# Computed mutations in a nanobody against an RNA polymerase sigma-70 region 2 domain

The target is the RNA polymerase sigma-70 region 2 domain-containing protein.

Target sequence: MAHHVKNKDLREEIIICKEQDKLTDKALDMFMVMAEKFSNKLTYVYPEDKEDCISFAVMDCYQYWRGYDPEKSQNAFAYYTQIIKNGFAKGWRRLYGNMPKSSKISISQHSIYNL

Starting nanobody sequence: QVQLVESGGGLVQAGGSLRLSCAASGIDFDDYEMAWYRQDPGKQRALVARIDHYGLIKYDDSVKGRFTISRDNAKNTVHLQMNSLKPEDTAVYYCNAYDEDTKRDYWGQGTQVTVSS

Folding the sequences together gives this model.
């Protein structure tokens, strides 16, 4: 089981990525671990929806990673988890956005509906 | 050394509000799941509310809609806003920090909440 991505490690790696103006493989792996761990805390209507949401979240991290400013904030983890949450919400909207509310399942506190 | 210090407890009339605060030091706060537990005399501590390092929240059913947990990672604090308090909310409330990787818990000293009729 992959360990939790530590804030200090993430911040240091993003600084490296900014110095070279390109994400390192290590940073991409960190985003993947964060998205996977976040996905496991939610419940889904269909099992395959988990992987789709992970993909949206990681793609958003890849697209928007430069937006974190380590000079203004020490909390890299919170920055990228917000991108991941937004990516899951986007994935949910694409998967279930046309479903009638009466057919949507209220399943748990940690369902994707509660993001 | 890890330290969790609770504050904000006290005596309040039923229907009133209290805001509990927990200040954490000696840990990298972002890496911890934070929680509030309560303890009644002669019983084990029971979960009241939990907020993980991703910001996902779980409440005990008895407090849903009345209590709100929040965390401020910039200040290393977690809060429990307690509204519409009832006499059965009377207990000692403990702040908890949990590391999912090491399975280690840290506890504060507790703060007394007393709700009178």

Every statement about binding below rests on a computer's estimate of the interface, and the structures are likewise modelled, not measured. Residues are numbered sequentially along each chain shown, not by an antibody scheme.

Step 1. The first mutation was L56N, in the nanobody's CDR2. In the starting design, the incumbent here, L56 packed against the target's F38, K41 and H110. Honestly, the L56N mutant looks like a step backward in the predictions, and the incumbent stayed. The model gave N56 no reliable placement, so its contacts cannot be described. A likely reason is that a polar amide suits the greasy ring of F38 less well than leucine does.

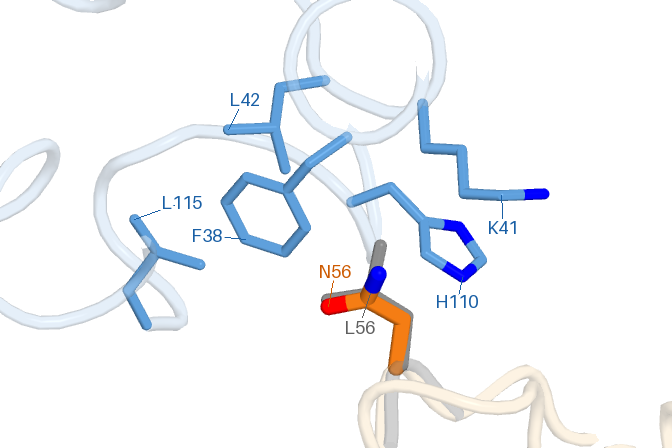
L56N in the modelled complex, with the old side chain gray, the new one orange and the target's F38, K41, L42, H110 and L115 blue, the variant being laid onto the earlier design's pose. Only one of the repeated predictions is pictured each time, with dashes for its possible hydrogen bonds; a bond that most other predictions lack is treated as absent in the text.

Step 2. D30T changed a CDR1 residue. D30 hydrogen-bonded to the target's N75. The verdict on D30T is much improved predicted binding, and the mutant became the incumbent. T30 packed on the target's N7 and F77 instead. Threonine is uncharged and carries a methyl group, which probably sits more comfortably beside an aromatic ring than a carboxylate does.

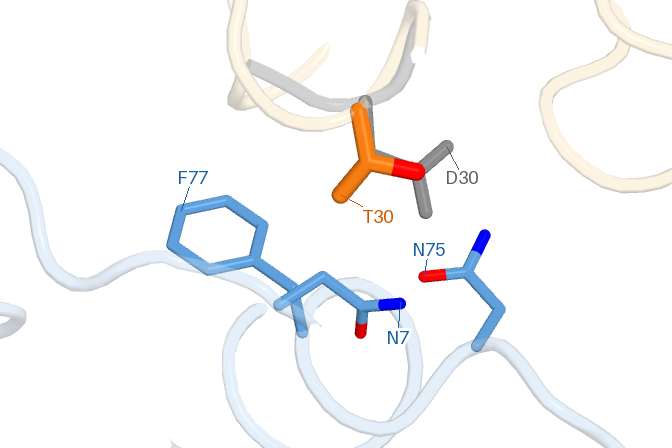
D30T in close-up, with the target's N7, N75 and F77.

Step 3. Y54F removed a single hydroxyl group in CDR2. Y54 packed on the target's F38, K41, F77 and T81, its side chain hydrogen-bonded to the backbone of M34, and its own backbone hydrogen-bonded to K85. The Y54F mutation compromises predicted affinity for the target, and the incumbent was kept. F54 held the packing and the backbone bond to K85, and added K37, but the bond to M34 was gone. Elsewhere, the nanobody's D31 lost its contacts with H4. The missing hydroxyl is the simplest explanation.

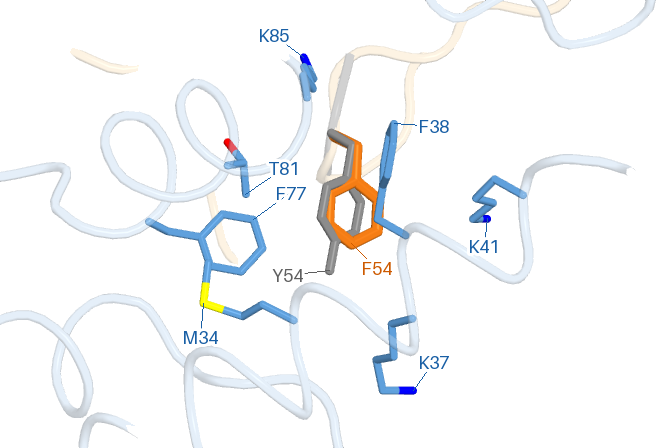
Y54F in close-up, with the target's M34, K37, F38, K41, F77, T81 and K85.

Step 4. L56V returned to CDR2 position 56, where the leucine now packed on the target's F38 and K41. Here is the call for L56V: predicted binding is down, and the incumbent stood. V56 touched the same two residues, so the local contacts alone do not explain the result. Farther off, D31 let go of the target's H4 and E33 lost its salt bridge with K41, while Y54 gained packing on M34 and K37. Valine's smaller side chain may simply fill the site less well.

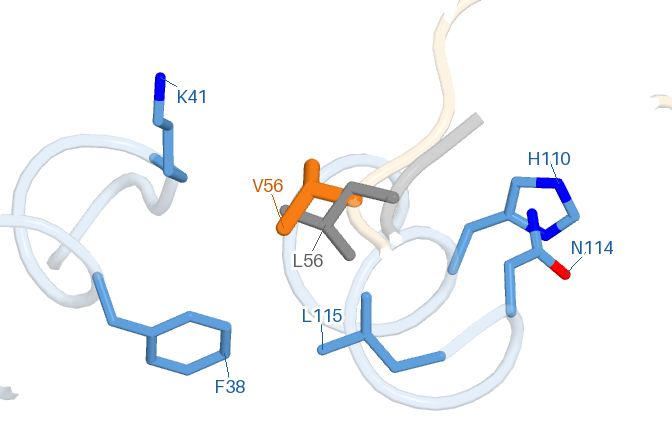
L56V in close-up, with the target's F38, K41, H110, N114 and L115.

Step 5. D31Y placed an aromatic residue in CDR1. D31 hydrogen-bonded to the target's H4, packed on H4 and K6, and hydrogen-bonded through its side chain to the backbone of N7. Honestly, the D31Y mutant looks like a large step backward in the predictions, and the incumbent remained. Y31 had no dependable position in the model. The change gave up a negative charge near the positive K6 and added bulk, and either could plausibly be to blame.

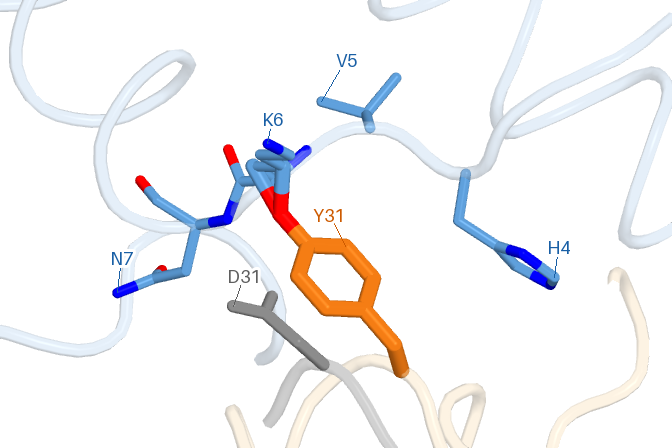
D31Y in close-up, with the target's H4, V5, K6 and N7.

Step 6. L56F put a larger, aromatic side chain at position 56, where leucine packed on the target's F38 and K41. The verdict on L56F is improved predicted binding, and it became the incumbent. F56 kept both contacts and added L42 and L115. The gain came even though D31 lost its hydrogen bond to H4, E33 its salt bridge with K41, and D52 its packing on K41. The likely reason is that the bigger ring covers more of the target's hydrophobic surface.

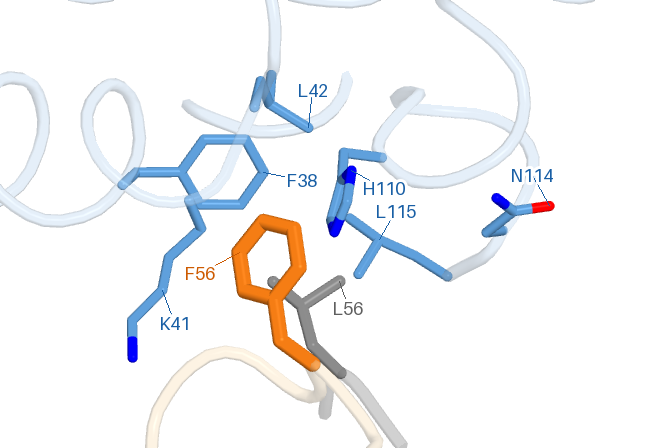
L56F in close-up, with the target's F38, K41, L42, H110, N114 and L115.

Step 7. Y54L replaced the CDR2 tyrosine with a branched aliphatic residue. In the new incumbent, Y54 packed on the target's M34, K37, F38, F77 and T81. The Y54L mutation severely compromises predicted affinity for the target, and the incumbent was unchanged. L54 kept K37, F38 and F77 but lost M34 and T81. In CDR3, E100 also lost its salt bridge with K37. Leucine lacks both the ring and the hydroxyl, and the milder drop with phenylalanine suggests that the ring itself matters.

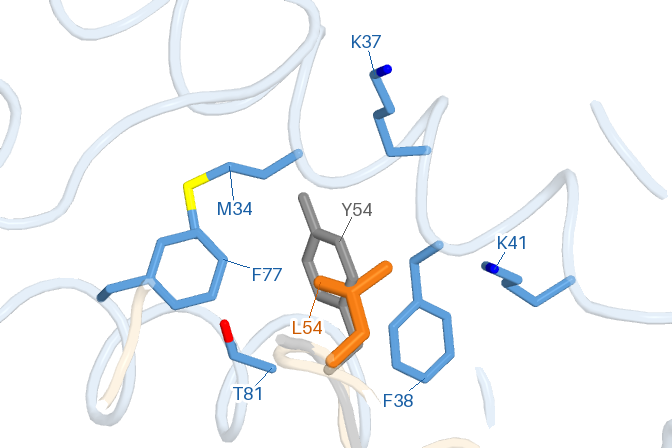
Y54L in close-up, with the target's M34, K37, F38, K41, F77 and T81.

Step 8. F56R put a positive charge at position 56, where F56 packed on the target's F38, K41, L42 and L115. Here is the call for F56R: predicted binding is far down, and the incumbent held. R56 only grazed K41. The nanobody's D52 lost its salt bridge with K41, and H53 its packing on F77, though Y54 gained a hydrogen bond to H4. Arginine is a poor substitute for a hydrophobic ring, and its charge probably repels that of K41.

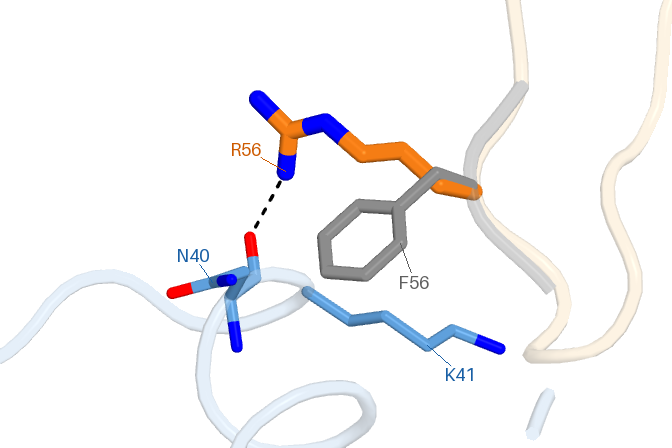
F56R in close-up, with the target's N40 and K41, the old binder being laid onto the new pose.

Step 9. F56P tested a small, rigid residue in place of the same phenylalanine and its contacts with F38, K41, L42 and L115. Honestly, the F56P mutant looks like a large step backward in the predictions, and the incumbent stayed. P56 made only slight contact with K41. As with arginine, the D52 salt bridge and the packing of H53 on F77 disappeared, while Y54 picked up contacts with H4 and the backbone of V5. Proline is probably too small to replace the phenylalanine's hydrophobic cover.

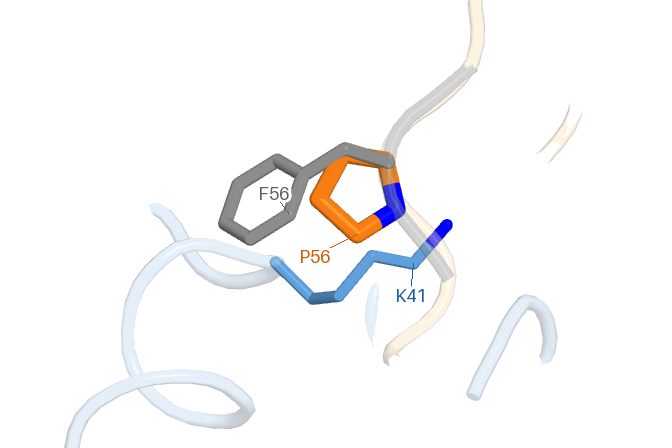
F56P in close-up, with the target's K41, the old binder being laid onto the new pose.

Step 10. D52E lengthened an acidic CDR2 side chain while keeping its charge. D52 formed a salt bridge with the target's K41. The verdict on D52E is much reduced predicted binding, and the incumbent was retained. E52 could not be placed with confidence, so the fate of the salt bridge is unclear. Since the charge was conserved, the extra length is the likelier problem.

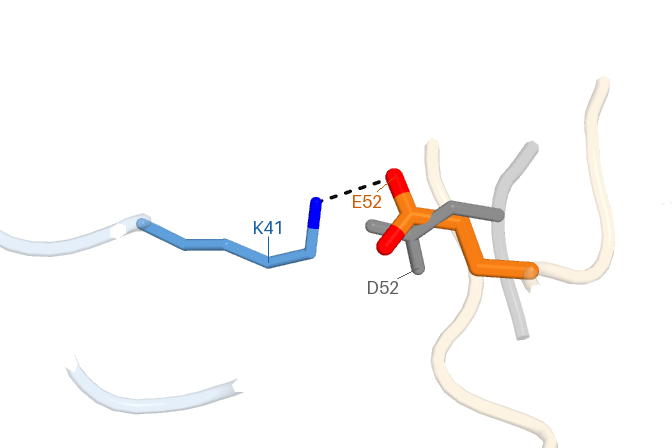
D52E in close-up, with the target's K41.

Step 11. D31E made the same kind of change in CDR1. D31 packed on the target's H4 and K6, and its side chain hydrogen-bonded to the backbone of N7. The D31E mutation severely compromises predicted affinity for the target, and the incumbent stood. The model settled on no trustworthy position for E31. Negative charge alone therefore seems insufficient here, and the shorter acid appears to fit better.

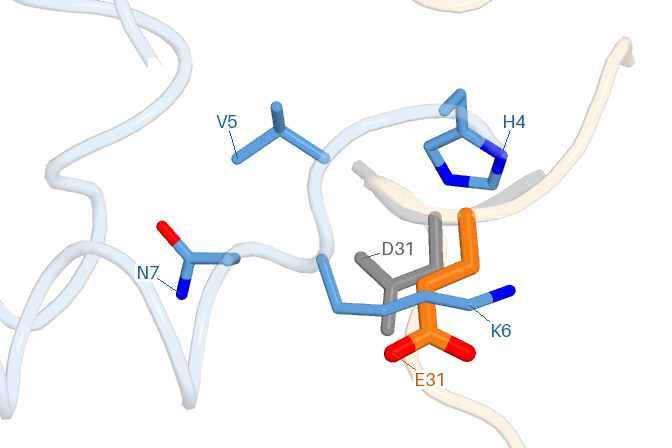
D31E in close-up, with the target's H4, V5, K6 and N7.

Step 12. D99R reversed a charge in CDR3, where D99 formed a salt bridge with the target's K6. Here is the call for D99R: predicted binding is far down, and the incumbent remained. R99 had no well-defined pose. Arginine cannot form that salt bridge, and two positive charges would be expected to repel each other.

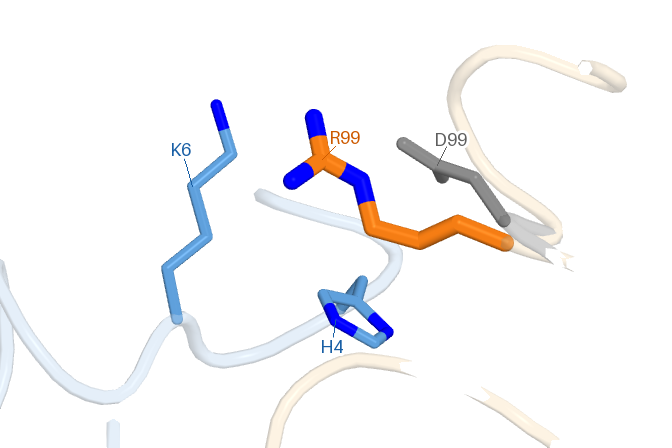
D99R in close-up, with the target's H4 and K6.

Step 13. D52Q revisited the CDR2 aspartate that paired with the target's K41, this time with a longer, neutral side chain. Honestly, the D52Q mutant looks like a large step backward in the predictions, and the incumbent was kept. Q52, too, lacked a reliable placement. Glutamine cannot form a salt bridge with lysine, but it also differs in length, so this mutation does not separate the two effects.

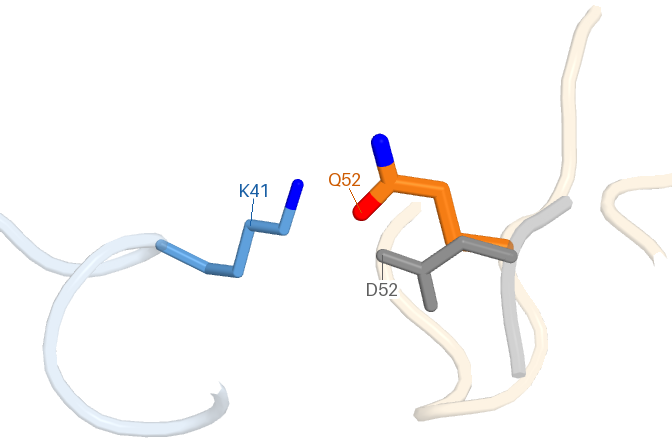
D52Q in close-up, with the target's K41.

Step 14. H53R altered a CDR2 residue that packed on the target's H4 and F77. The verdict on H53R is improved predicted binding, and it became the incumbent. R53 kept its packing on F77 and formed a side-chain hydrogen bond to the backbone of V5. Nearby, D101 gained packing on H4 but lost H3, and E100 lost its salt bridge with K37. Arginine's longer, strongly polar side chain plausibly allows the new bond without giving up the aromatic neighbor.

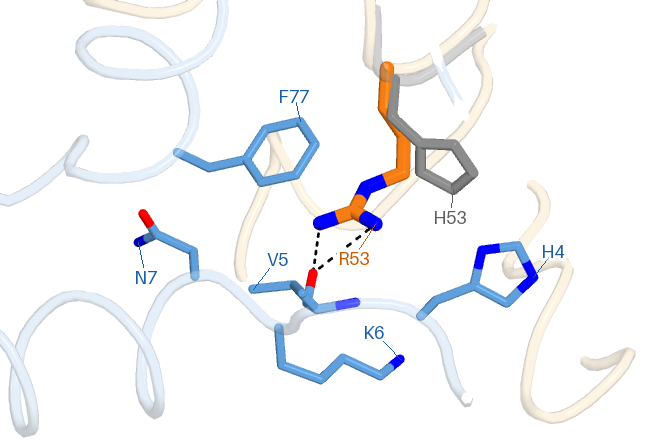
H53R in close-up, with the target's H4, V5, K6, N7 and F77.

Step 15. D28N neutralized a CDR1 aspartate with almost no change in size. D28 hydrogen-bonded to and packed on the target's N7. The D28N mutation severely compromises predicted affinity for the target, and the incumbent was unchanged. The whole pose shifted, and N28 kept no steady contact. T30 also lost its packing on F77, and N73 its backbone hydrogen bond to N75. The lost negative charge is the likeliest cause, as little else about the side chain changed.

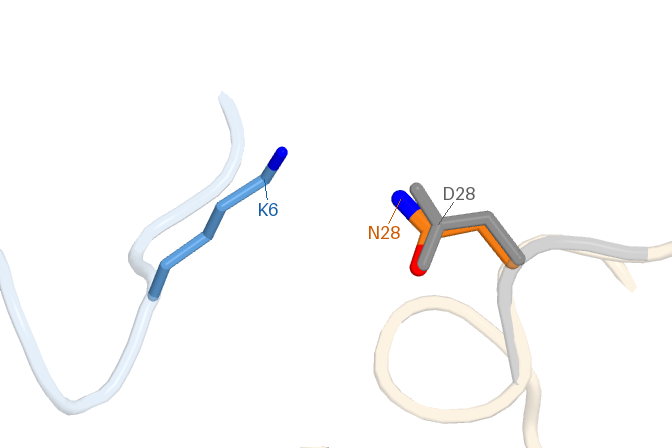
D28N in close-up, with the target's K6, the old binder being laid onto the new pose.

Step 16. D28S replaced the same aspartate, and its contacts with the target's N7, with a smaller neutral residue. Here is the call for D28S: predicted binding is down, though less sharply than with asparagine, and the incumbent held. S28 scarcely reached N7. Its short side chain and missing charge both fit the loss, but the contacts do not explain why serine fared better than asparagine.

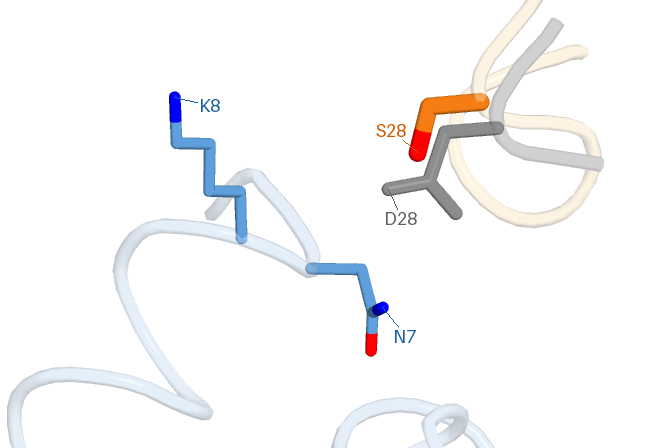
D28S in close-up, with the target's N7 and K8.

The best design overall was therefore the one carrying D30T, L56F and H53R, with predicted binding far better than that of the start.

Final nanobody sequence: QVQLVESGGGLVQAGGSLRLSCAASGIDFTDYEMAWYRQDPGKQRALVARIDRYGFIKYDDSVKGRFTISRDNAKNTVHLQMNSLKPEDTAVYYCNAYDEDTKRDYWGQGTQVTVSS

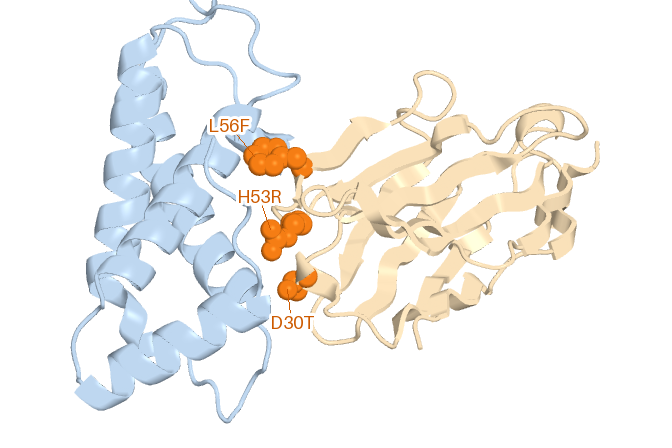
The whole final complex, with the target pale blue, the nanobody pale orange and the side chains that differ from the start shown as orange spheres.

The predictions favor a nanobody that sets a hydrophobic CDR2 patch among well-placed acids. Position 56 wants a large aromatic side chain against the target's F38, L42 and L115; asparagine, valine, arginine and proline all fell short. Position 54 wants tyrosine, since phenylalanine cost something and leucine far more.

Around this patch, the target presents lysines, and the aspartates facing them tolerated little. Positions 31 and 52 favored aspartate even over glutamate, which suggests that length matters as well as charge. At 28, both neutral replacements lost ground. At 99, only a charge reversal was tried, so the case there is for avoiding positive charge, not for aspartate specifically.

Acid was not best everywhere. At 30, threonine beside F77 was predicted to be far better than aspartate, though no other replacement was tested. Nor was positive charge always harmful: arginine did well at 53, where it could reach the backbone of V5 and pack on F77, but badly at 56 and 99. What the predictions favor is matching each side chain to its immediate neighbors, and avoiding small or charged residues at 56, longer side chains at 31 and 52, and loss of the acid at 28.